User: What chemical problem does this site on the DUF2442 domain-containing protein from Hyphomicrobiales pose for a minibinder?

Target: MTSLEFETEEMRPVKAWCTKGEVHVTLADGRTISAPLWWYPFLSGLDEDGLNDIELMYEGIWWSQADEGISVKSMFLGQKMPGAKEPERAA

Starting binder: MKEERKKELIKWIDWLQNNFLFALKHLKERKSPEELAEILKEKFGYYLSEIAKNKDPEIRKKRDELFEKIVDILSDEEVKEVVYELFFGNN

Reply: Its strands and loops mix hydrophobic side chains with acidic and polar groups. A binder has to cover the greasy parts while compensating the polar ones for the water they lose. All structures and binding effects here are computed, and confirming them would take experiments.

User: Take the starting binder as the reference. What comes of mutating its lysine 25 to arginine and lysine 43 to arginine?

Reply: Predicted binding is about the same, so neither mutation is kept. Arg25, on the first helix, preserves a salt bridge to target Glu59. Arg43, on the second, adds one to target Glu68, but contacts lost elsewhere may offset it.

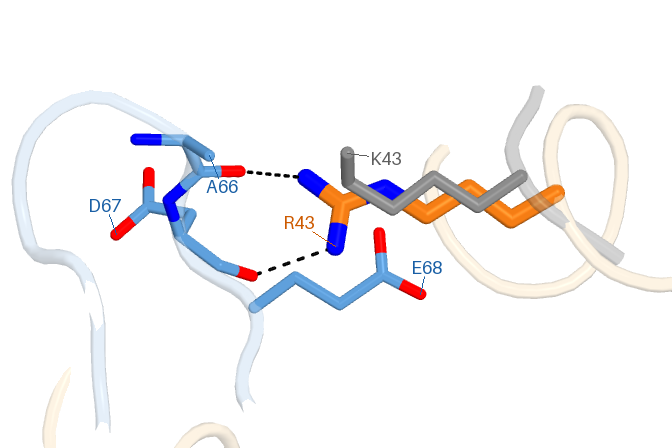
Lysine 43 to arginine beside target Ala66, Asp67 and Glu68, with the old side chain gray, the new orange and target residues blue. The close-ups each come from a single predicted structure, whose polar contacts are dashed; the description keeps to bonds found in a majority of the models.

User: What about tryptophan 15 to aspartate with histidine 26 to arginine?

Reply: This pair is predicted to bind worse. Binder Trp15 lies along the target loop from Gln79 to Pro82, whereas the small aspartate reaches only Gln79, probably a costly loss of cover. Arg26 gains a salt bridge to target Glu59 as binder Lys25 loses its own.

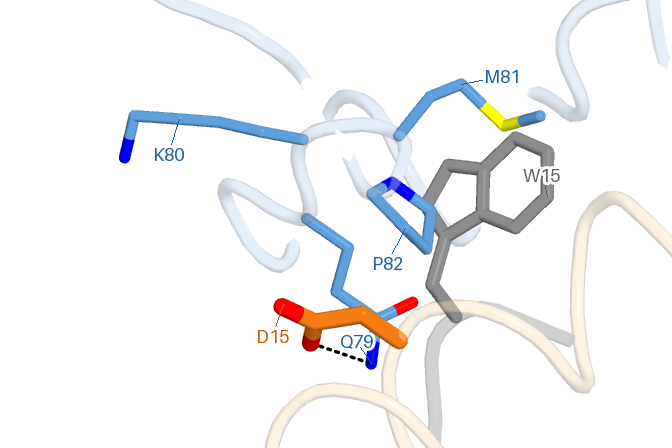
Tryptophan 15 to aspartate, with target Gln79 through Pro82.

User: And tryptophan 12 to valine with aspartate 14 to threonine?

Reply: The computed effect is neutral. Valine still rests against target Pro82, and binder position 14 only grazes target Gln79 either way. A large ring seems unnecessary at 12.

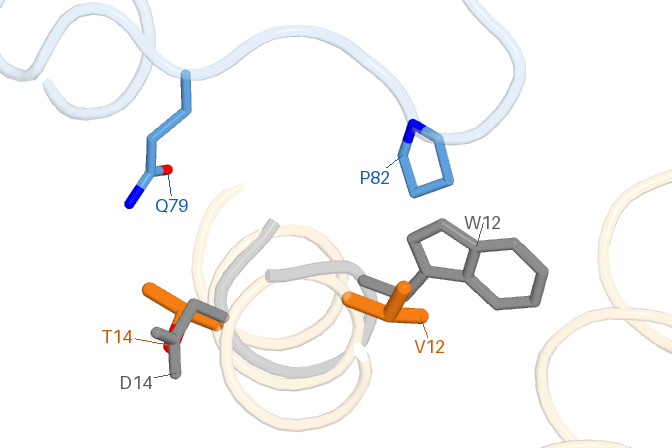
Tryptophan 12 to valine and aspartate 14 to threonine, near target Gln79 and Pro82.

User: How do phenylalanine 44 to lysine and aspartate 64 to glutamate fare?

Reply: Expected binding hardly moves. Binder Phe44 only brushes target Glu68, and neither new residue, on the second and third helices, makes a lasting target contact.

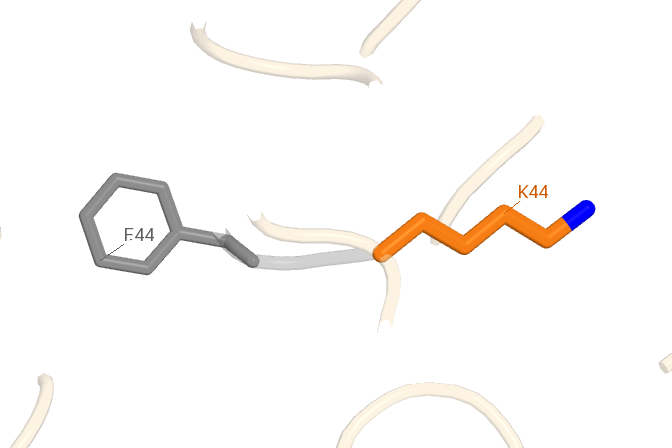
Phenylalanine 44 to lysine, with the old binder laid onto the new pose.

User: What of aspartate 14 to serine and asparagine 19 to methionine?

Reply: The prediction is again level with the reference. Methionine trades hydrogen bonds to target Ser71 and Ser74 for packing against Ile70, while binder Ser14 gains a hydrogen bond to target Gln79. Gains and losses may cancel.

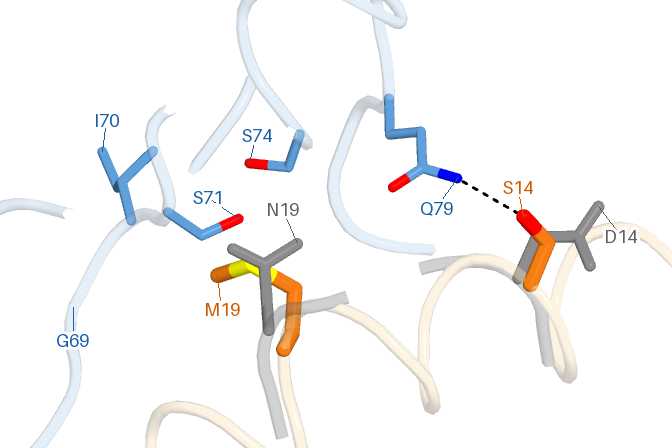
Asparagine 19 to methionine and aspartate 14 to serine, with target Ile70, Ser71, Ser74 and Gln79.

User: Alanine 23 to serine with histidine 26 to arginine?

Reply: No real change in binding is predicted. Serine sits against target Trp62 as alanine does. Arginine keeps the packing against target Met57 and Trp62, exchanging a hydrogen bond to Trp62 for a salt bridge to Glu55.

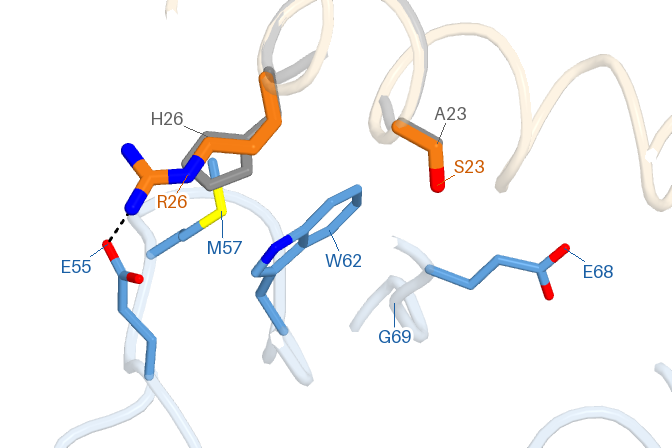
Histidine 26 to arginine and alanine 23 to serine, with target Glu55, Met57 and Trp62.

User: What happens with asparagine 18 to tyrosine and asparagine 19 to serine?

Reply: The modelled interface deteriorates. Tyrosine lies against target Lys73, Leu77 and Gln79 but gives up the hydrogen bonds of binder Asn18. Serine still reaches the hydroxyls of target Ser71 and Ser74, yet misses the Ser71 backbone. Either loss could be responsible.

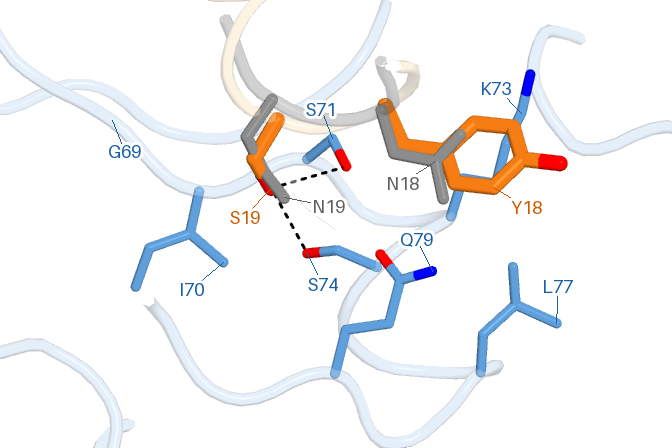
Asparagine 18 to tyrosine and asparagine 19 to serine, with target Ser71, Lys73, Ser74, Leu77 and Gln79.

User: And alanine 23 to asparagine with lysine 43 to arginine?

Reply: This round is computed to be favorable, and both mutations enter the reference. Asn23 keeps touching target Trp62 and hydrogen bonds to the Gly69 backbone, which a methyl group cannot do. Arg43 forms a salt bridge with target Glu68, and binder Asn19 gains contacts with target Gly69 and Ile70. Arg43 brings no gain in the first round, which hints at Asn23 or the combination, though neither mutation is tested alone.

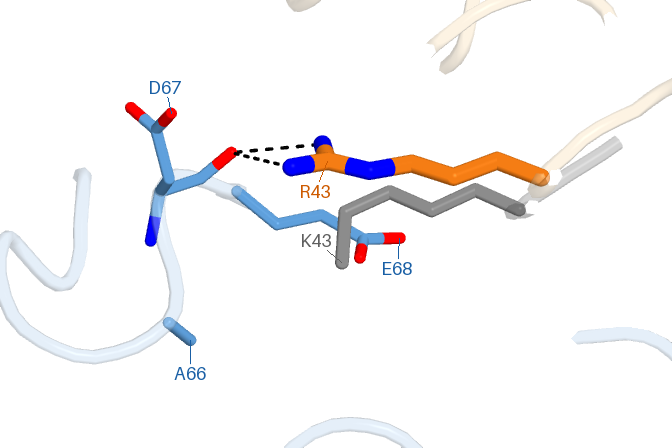
Lysine 43 to arginine, with target Ala66, Asp67 and Glu68.

User: How about asparagine 19 to glutamine with histidine 26 to arginine?

Reply: That is expected to be a weaker binder than the new reference. Glutamine keeps the backbone hydrogen bonds but loses the one to the side chain of target Ser71, perhaps because it is longer. Arg26 retains the old packing without adding a salt bridge.

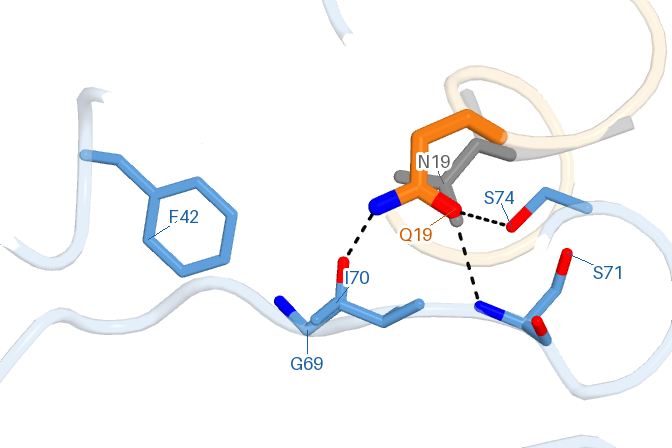
Asparagine 19 to glutamine, with target Gly69, Ile70, Ser71 and Ser74.

User: Tryptophan 12 to aspartate with histidine 26 to arginine?

Reply: The pair is computed to be unfavorable. Asp12 still meets target Pro82, and Arg26 pairs with target Glu55, but binder Asn19 loses its hold on target Gly69 and Ile70. A carboxylate may also be a poor neighbor for the nonpolar proline ring.

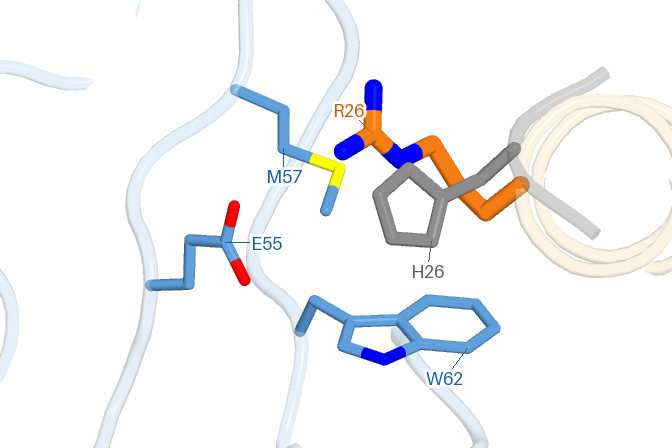
Histidine 26 to arginine, with target Glu55, Met57 and Trp62.

User: What do tryptophan 15 to lysine and arginine 43 to glutamate do?

Reply: The design is predicted to bind far worse. Lysine merely skims the target loop that the indole covers, and glutamate puts negative charge beside target Glu68 in place of a salt bridge. Both plausibly hurt.

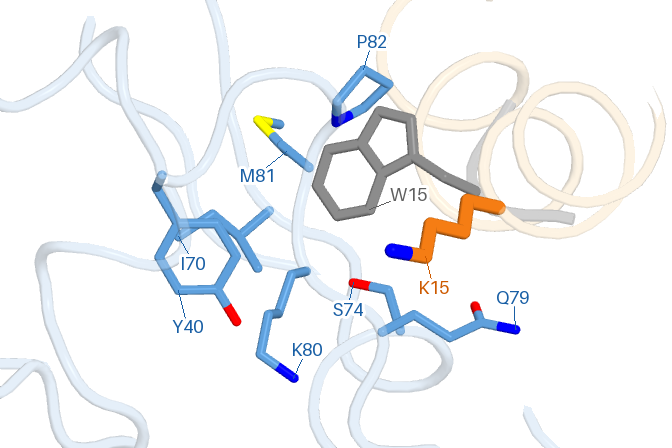
Tryptophan 15 to lysine, with target Tyr40, Ser74 and Gln79 through Pro82.

User: And asparagine 19 to arginine with asparagine 23 to glutamine?

Reply: Here the modelled interface deteriorates sharply. Arg19 abandons target Gly69, Ile70, Ser71 and Ser74 for a salt bridge with Glu68. Gln23 keeps its hydrogen bond to the target backbone, so the lost network at 19 is the likelier cause.

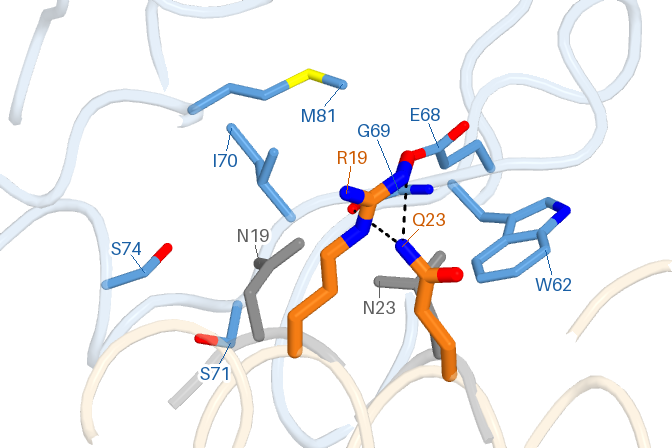
Asparagine 19 to arginine and asparagine 23 to glutamine, with target Trp62, Glu68, Gly69, Ser71 and Ser74.

User: What about asparagine 19 to aspartate with lysine 31 to histidine?

Reply: This is expected to be a stronger binder, and it becomes the reference. Aspartate, similar in size to asparagine, keeps the hydrogen bonds to target Ser71 and Ser74, though not Gly69, and its charge may make it a better acceptor. His31, in a binder loop, replaces a salt bridge to target Asp67 with a hydrogen bond, while binder Arg43 gains a bridge to that residue. The two mutations' shares cannot be separated.

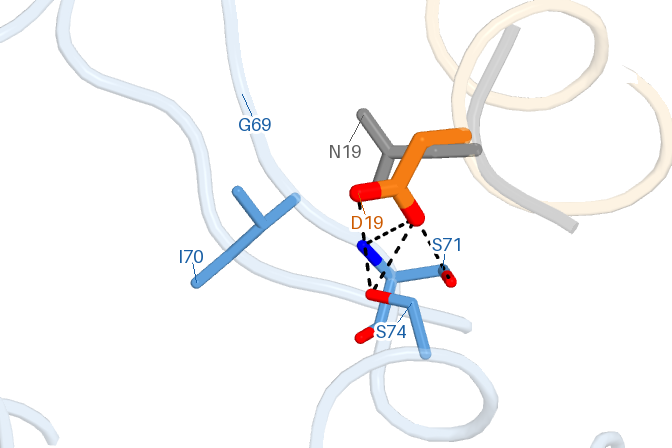
Asparagine 19 to aspartate, with target Gly69, Ile70, Ser71 and Ser74.

User: On this reference, what do tryptophan 12 to aspartate and histidine 26 to arginine give?

Reply: Once more the pair is predicted to bind worse. Both positions keep their packing partners, and Arg26 swaps a hydrogen bond to target Glu59 for a salt bridge to Glu55. The contacts offer no clear explanation.

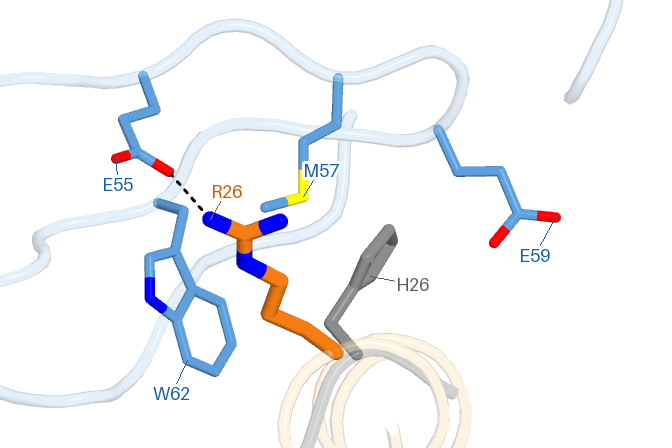
Histidine 26 to arginine, with target Glu55, Met57, Glu59 and Trp62.

User: Asparagine 18 to glutamine with histidine 31 to tryptophan?

Reply: These mutations are computed to be unfavorable. Glutamine reaches target Leu77 but drops the hydrogen bond to Gln79. Tryptophan keeps the bond to target Asp67 and also leans against it, so the cause is unclear.

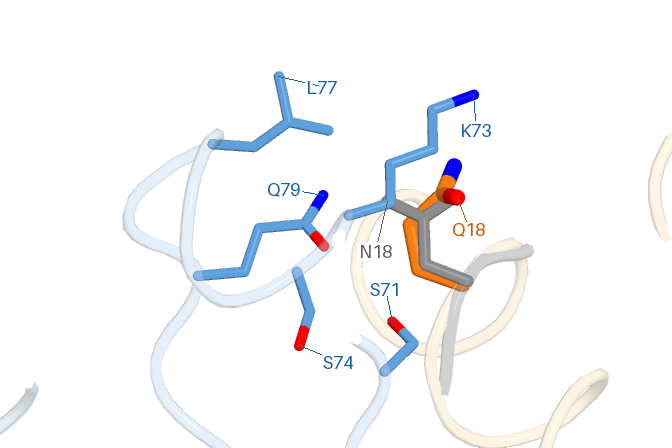
Asparagine 18 to glutamine, with target Lys73, Leu77 and Gln79.

User: How do aspartate 14 to methionine and arginine 43 to leucine fare?

Reply: A much weaker binder is expected. Met14 preserves a backbone hydrogen bond to target Gln79. Leucine forfeits the salt bridges to target Asp67 and Glu68 and sets a hydrocarbon against an acidic loop, which is probably the main cost.

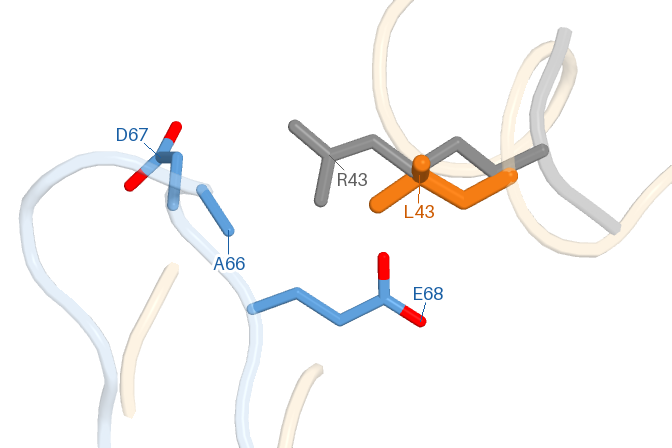
Arginine 43 to leucine, with target Ala66, Asp67 and Glu68.

User: And asparagine 18 to glycine with phenylalanine 22 to methionine?

Reply: Predicted binding is essentially unchanged, so the reference stands. Glycine makes no stable target contact, suggesting that the hydrogen bond from 18 is dispensable. Methionine covers much of the same target patch as phenylalanine, including Met57 and Ile70, though it misses Gly60 through Trp62.

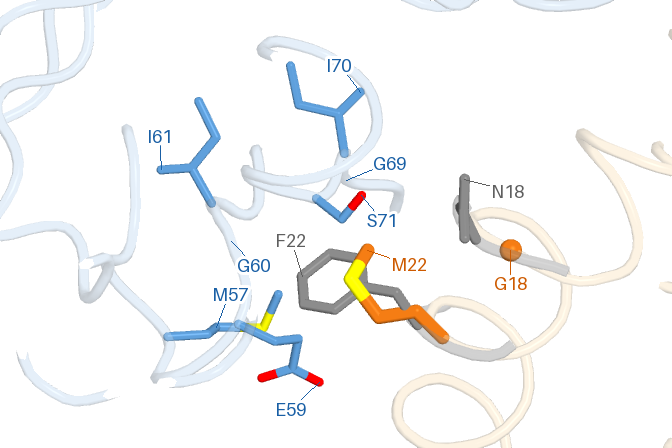
Phenylalanine 22 to methionine and asparagine 18 to glycine, with target Met57, Glu59, Ile70 and Ser71.

User: Which design is best overall?

Reply: The one carrying asparagine 19 to aspartate, alanine 23 to asparagine, lysine 31 to histidine and lysine 43 to arginine. It is predicted to bind far better than the start, with a confidently modelled interface.

Final binder: MKEERKKELIKWIDWLQNDFLFNLKHLKERHSPEELAEILKERFGYYLSEIAKNKDPEIRKKRDELFEKIVDILSDEEVKEVVYELFFGNN

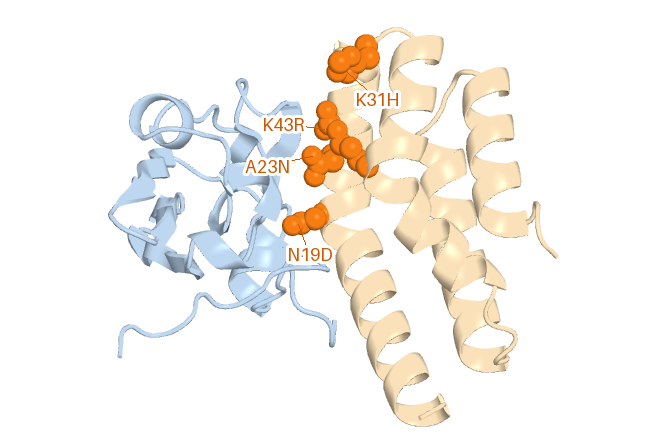
The final complex, with the target pale blue, the binder pale orange and side chains that differ from the start as orange spheres.

User: So what does this target want from a binder?

Reply: The predictions favor a helix that combines broad hydrophobic side chains with short polar ones, although paired mutations make each preference an inference. Binder Trp15 covers target Met81 and Pro82, while binder Phe22 and His26 cover target Met57 and Trp62. Between these patches, binder Asp19 hydrogen bonds to target Ser71 and Ser74, and binder Asn23 to the backbone of target Gly69. The target's acidic loop is met by a positive side chain, arginine, at binder position 43, with His31 alongside.

Designs score about the same with valine at 12, glycine at 18 or methionine at 22. The predictions argue against charged replacements for Trp15, leucine or glutamate at 43, and glutamine or arginine at 19. More tentatively, they disfavor aspartate at 12 and side chains larger than asparagine at 18. An extra salt bridge is no guarantee either, since no design with arginine at 26 is predicted to bind better than its reference.